The target is a bacterial Peptidase M15A C-terminal domain-containing protein.

Target sequence: MTGATANLSPALMAVLTELEQRMGFELRIDSGYRDPTHNEDVGGVEGSEHTHDPADAADVFCQRSITRFRMLHHLLAMGVRRIGIGKTFVHVGVSTSHPQDVCWTYDKGK

Starting antibody Fv, with heavy (HC) and light (LC) chains each numbered sequentially: VH: QVQLQQSGAELSKPGASVKMSCKASGYTTTKYAIHWIKQRPGQGLEWIGYIDLQNGFAEYNQNFKDKATLTADKSSSTAYMELSSLTSEDSAVYYCARLQGKNYYWGQGTTLTVSS VL: DIQLTQSPSSLAVSAGDNVTMSCKSSQSLVRHSDDNESLAWYQQKPGQSPKLLIYWNSKRYSGVPDRFTGSGSGTDFTLTISRVQVEDLAIYYCHQGSEWPTFGGGTKLEIK

Folding the sequences together gives this model.
Amino acid sequence: MTGATANLSPALMAVLTELEQRMGFELRIDSGYRDPTHNEDVGGVEGSEHTHDPADAADVFCQRSITRFRMLHHLLAMGVRRIGIGKTFVHVGVSTSHPQDVCWTYDKGK
Amino acid sequence: QVQLQQSGAELSKPGASVKMSCKASGYTTTKYAIHWIKQRPGQGLEWIGYIDLQNGFAEYNQNFKDKATLTADKSSSTAYMELSSLTSEDSAVYYCARLQGKNYYWGQGTTLTVSS
Amino acid sequence: DIQLTQSPSSLAVSAGDNVTMSCKSSQSLVRHSDDNESLAWYQQKPGQSPKLLIYWNSKRYSGVPDRFTGSGSGTDFTLTISRVQVEDLAIYYCHQGSEWPTFGGGTKLEIK
């Protein structure tokens, strides 16, 4: 996997490594760890999983419809309990301090 | 280690169809997607598509949508590729491959000869 | 689709020479300043399946001699082979490993 892979939690890295193997191609991480200033600058919410240190979330690049479907299929099969669906990414979250068993969409333009 | 075992060489006539196989073996964490690649004699590598062995979803290079059909048998960890309406342009070595770590592991190839 | 264009199509050199070959991508393979490019170089010897030499543009795969060097960024990538040996007779392919993977057309290296 390539991209913003620095300072990701061991649990998150394990999920992303397994997802990459199941997907069969190299994942691109568009966002990972965000310090609070960076998180604010990109419009992230306060207390975001991305601001955990190490981070408990990554935004995986995903633009194609069939790839999104496969990615969701595998994430759910792996027991991931926090998934955000963007137009060009899937948020993979492993935080235990945030609401569990949730899948959400983003506002327009995300 | 993951091993990909491909079916034997094929000799076919123009207009026929052929189905070849790629059987994956090894540890279960590496069995979920198989890519297919074509190489004509003295030519480069062309990606045909992939199939997800877990759910049977396939995606194709646009150039192969009307030529190749990818299927899978999850219980035997086997991927299949069927080539239809064969012509001499289909004479090639066909590889299957899968991602493990940073490397794609390749099968030994299946040689298809389409003779008039 | 991301198209990869390799040049030259073939090279003929003497053992001990240094060689350079090019791979150009139709789109940038970098999206972040901290991003690695998902560009790989494969070696295919006659009668064999392709073997990985370089991943992430510049990282040598395990067991690859340090005379193989990947460089470049964005859209322009280079494989350099120092002090070419007879065993380096092969076709070299660049590859991008996205959800829609593509190969370059290959550069055939011959040893005089």
């Amino acid at each position: 996997m390539t991209g913003a892979t620095a300072n990701l939690s061991p649990a998150l890295m394990a999920v992303l490594t397994e997802l990459e193997q199941r997907m069969g191609f190299e994942l691109r991480i568009d966002s990972g760890y965000r310090d609070p200033t960076h998180n604010e600058d990109v419009g992230g919410v306060e207390g975001s999983e991305h601001t955990h240190d190490p981070a408990d979330a990554a935004d995986v690049f995903c633009q194609r419809s069939i790839t999104r479907f496969r990615m969701l299929h595998h994430l759910l099969a792996m027991g991931v309990r926090r998934i955000g669906i963007g137009k060009t990414f899937v948020h993979v979250g492993v935080s235990t301090s945030h609401p569990q068993d949730v899948c959400w969409t983003y506002d327009k333009g995300k | 280690q993951v091993q990909l075992q491909q079916s034997g060489a094929e000799l076919s006539k123009p207009g026929a169809s052929v189905k070849m196989s790629c059987k994956a073996s090894g540890y279960t964490t590496t069995k979920y997607a198989i890519h297919w690649i074509k190489q004509r004699p003295g030519q480069g590598l062309e990606w045909i598509g992939y199939i997800d062995l877990q759910n049977g979803f396939a995606e194709y290079n646009q150039n192969f949508k009307d030529k190749a059909t990818l299927t899978a048998d999850k219980s035997s960890s086997t991927a299949y590729m069927e080539l239809s309406s064969l012509t001499s342009e289909d004479s090639a070595v066909y590889y299957c491959a899968r991602l493990q770590g940073k490397n794609y592991y390749w099968g030994q190839g299946t040689t298809l000869t389409v003779s008039s | 689709d991301i198209q990869l264009t390799q040049s030259p199509s073939s090279l003929a050199v003497s053992a001990g020479d240094n060689v350079t070959m090019s791979c150009k991508s139709s789109q940038s393979l970098v999206r972040h300043s901290d991003d690695n490019e998902s560009l790989a170089w494969y070696q295919q010897k006659p009668g064999q399946s392709p073997k990985l030499l370089i991943y992430w543009n510049s990282k040598r795969y395990s067991g690859v001699p340090d005379r193989f060097t990947g460089s470049g960024s964005g859209t322009d990538f280079t494989l350099t082979i120092s002090r070419v040996q007879v065993e380096d007779l092969a076709i070299y392919y660049c590859h991008q490993g996205s959800e829609w993977p593509t190969f370059g057309g290959g550069t055939k290296l011959e040893i005089k």

All structures and binding effects described here were predicted from computer models of the interface, and none was measured.

The first variant, HC Y50K/L99I, was predicted to impair binding severely. In the starting design, HC Tyr50 of CDR-H2 lay against target Arg70 and hydrogen-bonded to it, while HC Leu99 of CDR-H3 rested on target Gly24 and Phe25. The variant could not be placed reliably on the target. Lysine may have brought unwelcome positive charge toward Arg70, although the branching of isoleucine could also have spoiled the fit.

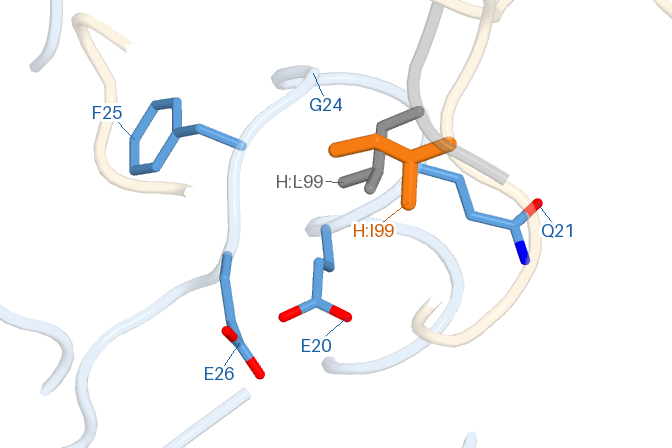
HC L99I near target Gly24, Phe25 and Glu26, with the old side chain in gray, the new one in orange and target residues in blue. The close-ups each come from a single predicted structure, whose polar contacts are dashed; only those that persist from model to model count as bonds in the text.

HC Y50S/D52N also produced a large predicted loss. HC Asp52 had formed a salt bridge with target Arg70 and a hydrogen bond with target His74. Asparagine keeps the shape of aspartate without its charge, and serine lacks the ring of tyrosine, so both mutations plausibly loosened the hold on the same arginine. Again, no dependable binding orientation emerged.

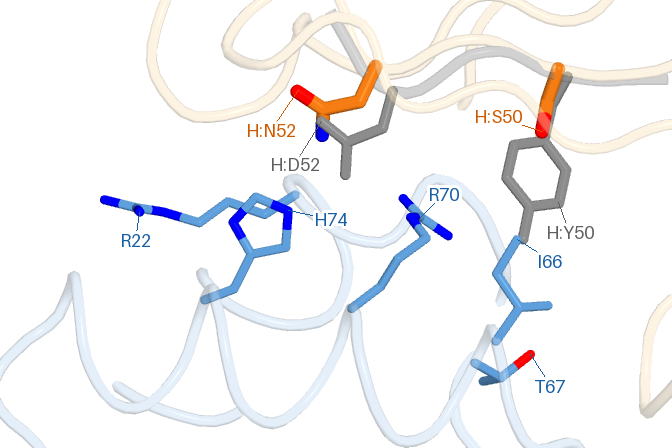
HC Y50S/D52N overlaid on the earlier design's pose, near target Arg70 and His74.

With LC R31D/S38N, in CDR-L1, the modelled interaction became much weaker. LC Arg31 had packed against target Arg28 despite their like charges. Aspartate kept the contact but formed no salt bridge. LC Asn38 preserved the serine's hydrogen bond to target Glu26, while LC Asp35 lost its bond to the backbone of target Gly3. These modest shifts did not account well for so large a decline.

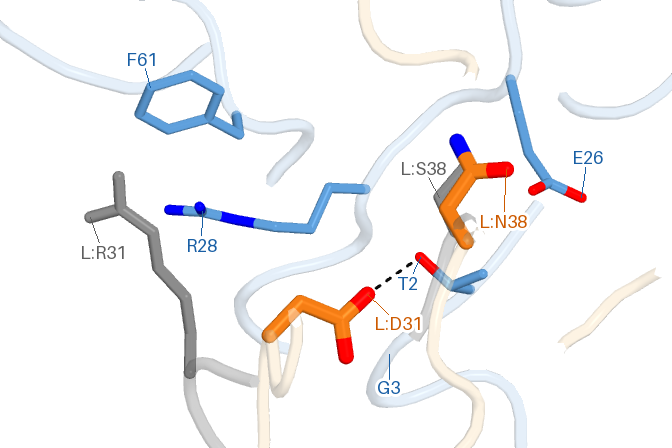
LC R31D/S38N beside target Glu26 and Arg28.

HC T30L/Y32R, in CDR-H1, left predicted binding essentially unchanged. HC Tyr32 had leaned on target Arg22. The arginine replacing it formed a salt bridge with target Glu18 and packed against Gln21, but also brought its charge close to Arg22. HC Leu30 gave up the threonine's faint contact with Gln21, and LC Glu99 lost its salt bridge to target Arg64. Gains and losses may have cancelled.

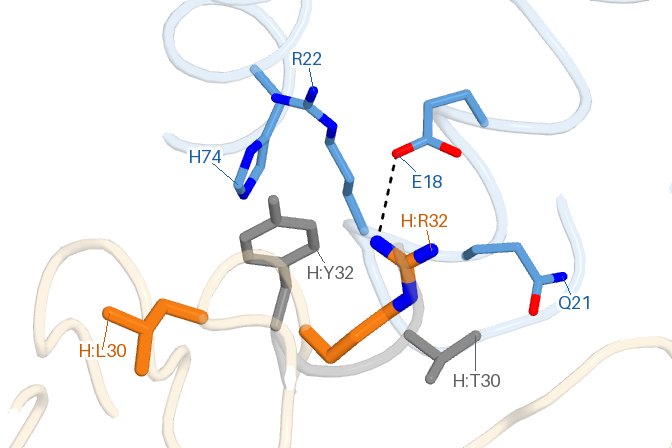
HC T30L/Y32R with target Glu18, Gln21 and Arg22.

Pairing the same arginine differently, HC T29N/Y32R was likewise predicted to be neutral. HC Arg32 again engaged target Glu18 and Gln21, and HC position 29 merely exchanged a glancing contact with Gln21 for one with Glu18. Together, the two variants suggested that this exposed-looking charge pair was worth about as much as the tyrosine's packing. The starting design remained the running best.

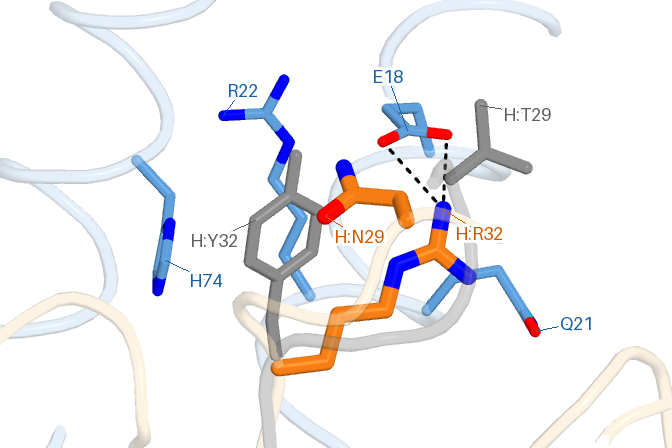
HC T29N/Y32R facing target Glu18, Gln21 and Arg22.

HC L99Y with LC W100R was predicted to improve binding, and both mutations entered the running best. HC Tyr99 kept the leucine's contacts with target Gly24 and Phe25 and extended them to Glu20 and Glu26. In CDR-L3, LC Arg100 packed against target Arg64 as the tryptophan had, now with like charges close together. Nearby, HC Gln100 settled against target Gln21 and LC Asp35 paired with target Arg28, while hydrogen bonds from HC Gly101, HC Tyr104 and LC Gly97 disappeared. The broader reach of the aromatic ring was a plausible source of the gain, though neither mutation was tested alone.

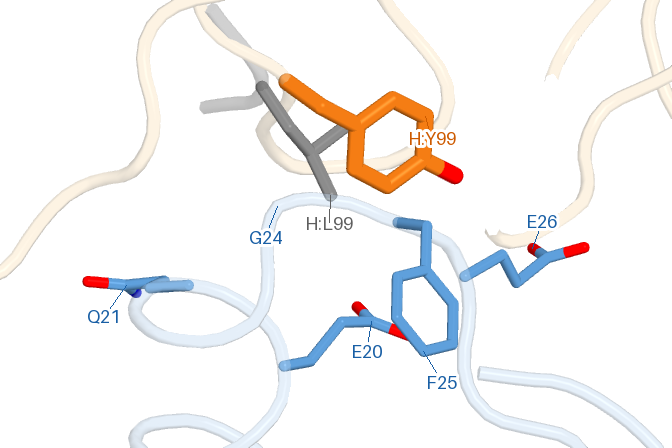
HC L99Y among target Glu20, Gly24, Phe25 and Glu26.

On this new background, HC Y32K/D52N was expected to hurt badly. It replaced the ring lying against target Gln21 and neutralized the carboxylate that held target Arg70, leaving a complex that could not be modelled with confidence. Since position 32 had earlier tolerated a positive side chain, suspicion fell on D52N, which was shared with a previous large loss.

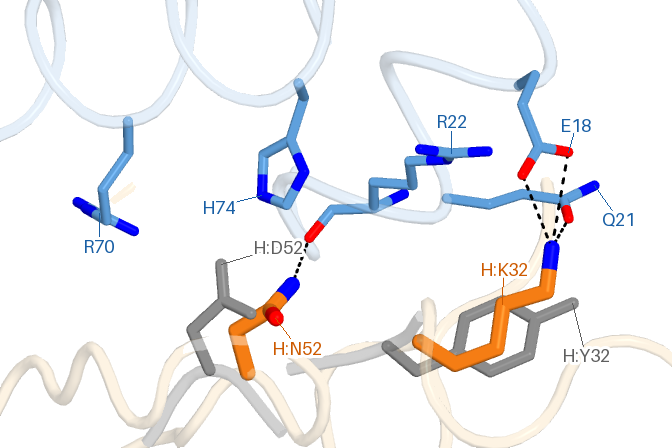
HC Y32K/D52N near target Gln21, Arg22, Arg70 and His74.

HC A33P with LC G97S gave a predicted gain, and the pair was carried into the running best. HC Ala33 had only brushed the target around Gln21 to Gly24 and at Arg70, whereas proline packed against Arg22 and Gly24. LC Ser97 restored the backbone-to-backbone hydrogen bond with target Glu26 that the starting design had made. HC Tyr32 added packing and a hydrogen bond to target Glu18, although LC Asp35 let go of target Thr2 and Arg28. Both new residues restrict the backbone more than their predecessors, so they may have steadied their loops in a suitable shape.

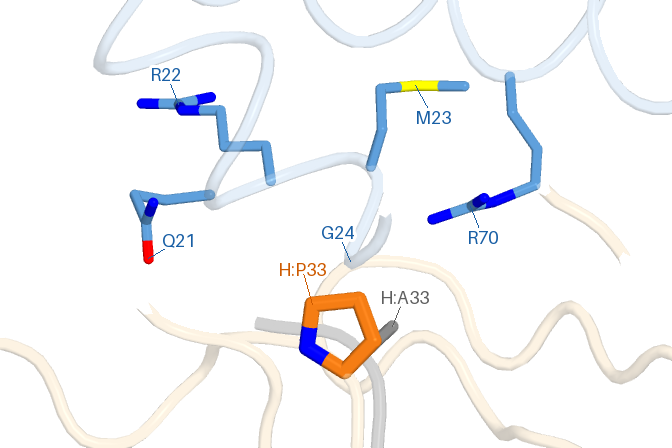
HC A33P against target Arg22, Met23 and Gly24.

The modelled interaction grew weaker with LC R31K/S38T. LC Lys31 stayed against target Arg28 and added a salt bridge to Asp30. LC Thr38 packed against target Thr2 and Glu26 but lacked the serine's hydrogen bond to Glu26. LC Trp56 also lost its packing on Thr2, and HC Tyr99 its contact with target Glu20. The new salt bridge apparently could not offset these disturbances.

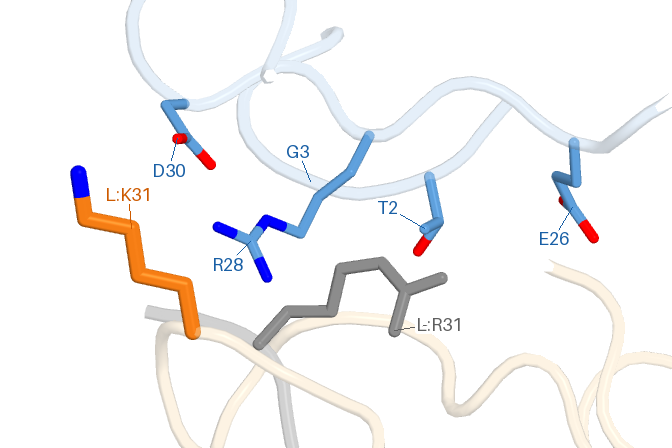
LC R31K with target Arg28 and Asp30.

HC F57G with LC S33Y made no appreciable difference to predicted binding and was not retained. Removing the HC Phe57 ring sacrificed packing against target Phe69 and Arg70. LC Tyr33, replacing a serine without a stable contact, only grazed target Gly3, Ala4 and Asp30. Either the phenylalanine contributed less than its contacts implied, or the tyrosine made up the difference.

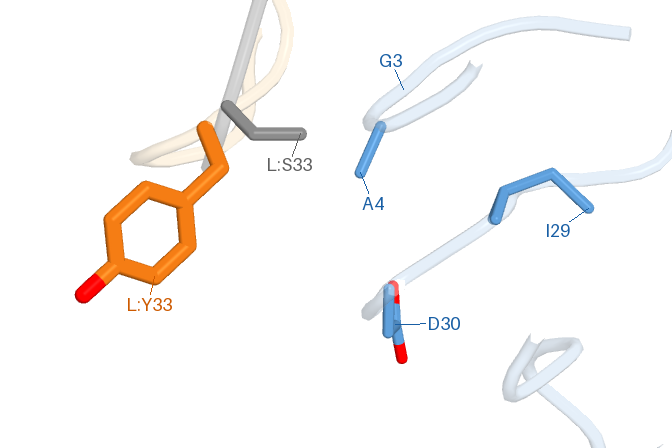
LC S33Y near target Gly3, Ala4 and Asp30.

LC V30S/S38N was predicted to impair binding. Neither valine nor serine at LC position 30 engaged the target consistently, so any effect there was presumably indirect. LC Asn38 lay against target Glu26, this time without the hydrogen bond, and HC Tyr32 lost its packing on target Glu18. Asparagine had now accompanied a loss both with and without that bond, hinting that the small size of serine also mattered.

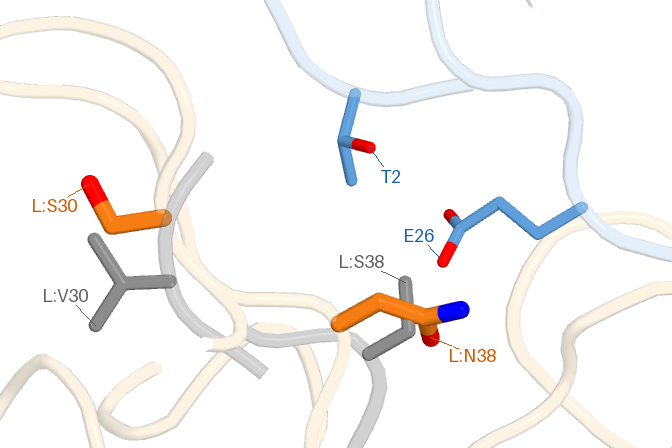
LC V30S/S38N with target Thr2 and Glu26.

A large predicted loss followed HC Y32G/D52Q. Glycine retained almost none of the tyrosine's contact with target Glu18, Gln21 and Arg22. HC Gln52 hydrogen-bonded to target Arg70 and His74 but could not supply the salt bridge. HC Gln54 also slipped off His74, and LC Glu99 lost its salt bridge to target Arg64. Neutral hydrogen bonds may be a poor substitute for charge at HC position 52, though the missing ring offered an equally reasonable explanation.

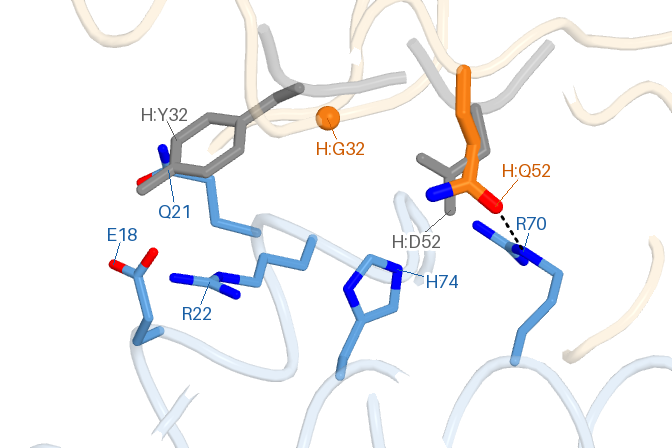
HC Y32G/D52Q with target Glu18, Gln21, Arg22, Arg70 and His74.

HC Y99R with LC S38R weakened the modelled interaction. Both arginines formed salt bridges with target Glu26, and LC Arg38 also hydrogen-bonded to target Thr2. However, HC Arg99 no longer covered target Glu20 or Phe25 as the tyrosine had. Two cations converging on one carboxylate may repel each other, and burying their charges could have cost more than the ion pairs returned.

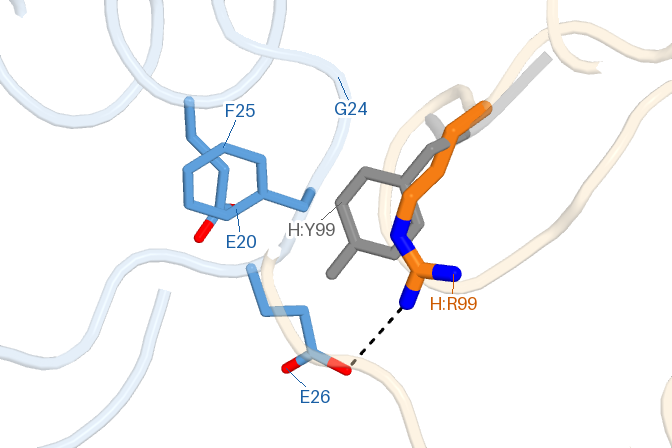
HC Y99R near target Glu20, Gly24, Phe25 and Glu26.

HC Y32H with LC R31S was expected to hurt considerably. The smaller histidine made only fleeting contact with target Gln21, abandoning Glu18 and Arg22, and LC Ser31 failed to reach target Arg28. The antibody shifted on the target, perhaps because it had lost support in both chains at once.

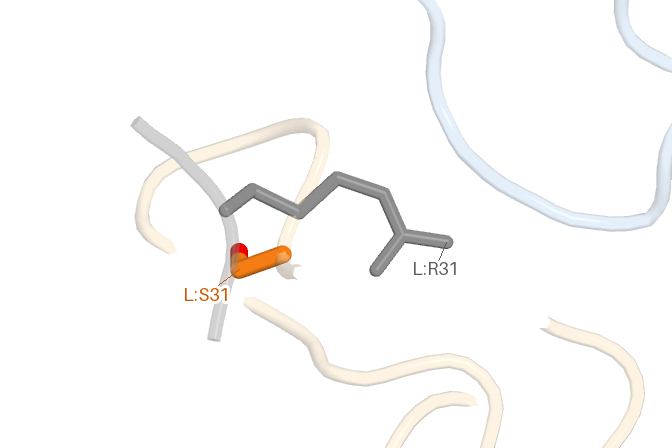
LC R31S, with the earlier binder overlaid on the new pose and no target residue near enough to draw.

For HC E59W with LC N36I, predicted binding fell sharply. HC Trp59 packed against target Arg64 and Ile66 in place of the glutamate's salt bridge to Arg64, and HC Tyr99 lost contact with target Glu20. LC position 36 only skimmed target Thr2, before and after. The lost charge seemed the likelier cause, particularly as LC Arg100 also lay near Arg64 and the glutamate may have eased their repulsion.

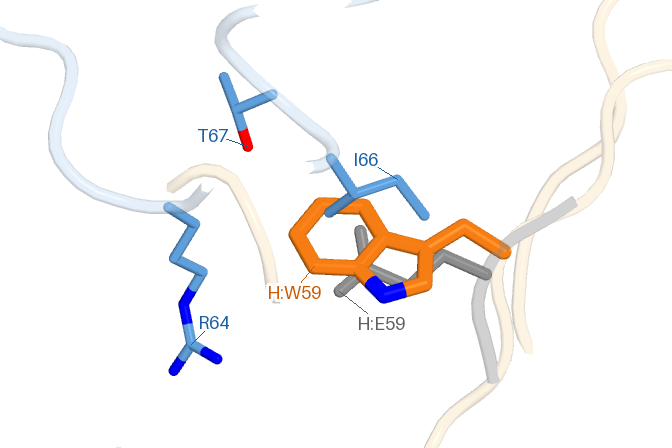
HC E59W beside target Arg64, Ile66 and Thr67.

HC Y104D with LC W56M was predicted to impair binding greatly, and the model found no convincing pose. LC Trp56, in CDR-L2, had packed against target Thr2 and hydrogen-bonded to Glu26, a bond that methionine cannot donate. HC Tyr104 had made only marginal contact with target Gly24, but replacing its ring with a charge could have unsettled CDR-H3.

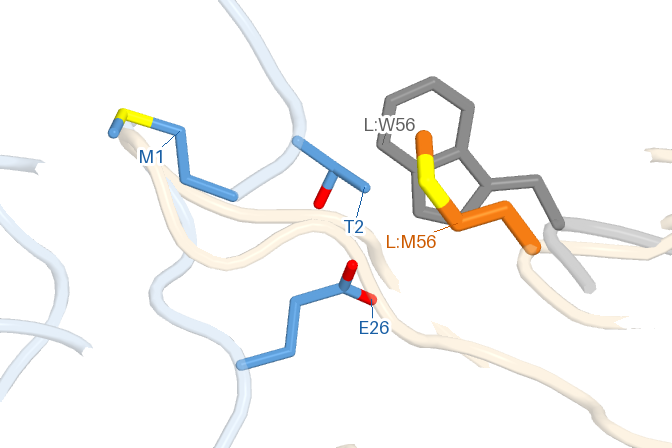
LC W56M overlaid on the earlier design's pose, near target Met1, Thr2 and Glu26.

The best design overall carried HC A33P/L99Y and LC G97S/W100R. It had a confidently modelled interface and was predicted to bind better than the starting antibody.

Final sequence: VH: QVQLQQSGAELSKPGASVKMSCKASGYTTTKYPIHWIKQRPGQGLEWIGYIDLQNGFAEYNQNFKDKATLTADKSSSTAYMELSSLTSEDSAVYYCARYQGKNYYWGQGTTLTVSS VL: DIQLTQSPSSLAVSAGDNVTMSCKSSQSLVRHSDDNESLAWYQQKPGQSPKLLIYWNSKRYSGVPDRFTGSGSGTDFTLTISRVQVEDLAIYYCHQSSERPTFGGGTKLEIK

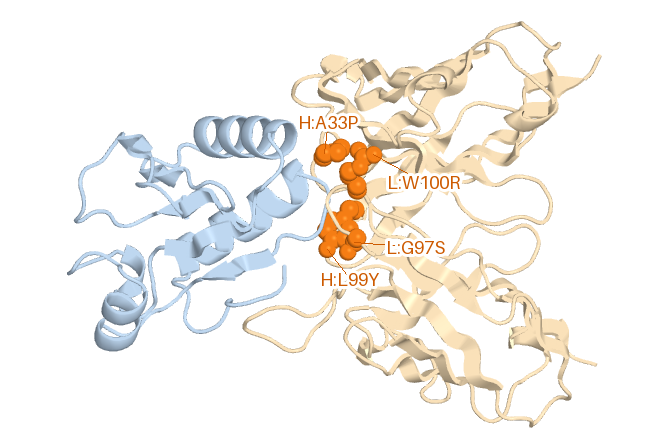
The final complex, with the target in pale blue, the binder in pale orange and side chains that differ from the start as orange spheres.

Because mutations came in pairs, the preferences at single positions remain inferences. The predictions favored acidic partners for the target's basic side: HC Asp52, alongside aromatic HC Tyr50, at Arg70 and His74, and HC Glu59 and LC Glu99 at Arg64. Along target Glu18 to Glu26, they favored close packing, with a broad ring at HC 99, proline at HC 33 and a long side chain at HC 32, where tyrosine or, on the starting background, arginine served. Target Glu26 was best met by neutral hydrogen-bond partners, namely LC Trp56, a small serine at LC 38 and the backbone of LC Ser97, while HC His35 held the backbone of target Gly24.

The predictions argued against removing the charge at HC 52 or 59, replacing HC Tyr50 or LC Trp56, shortening HC 32 or LC Arg31, enlarging LC Ser38, and crowding target Glu26 with cations. They favored keeping the existing charge pairs and improving the fit around target Arg22 to Glu26, since none of the variants that placed a new salt bridge at a mutated position produced a predicted gain.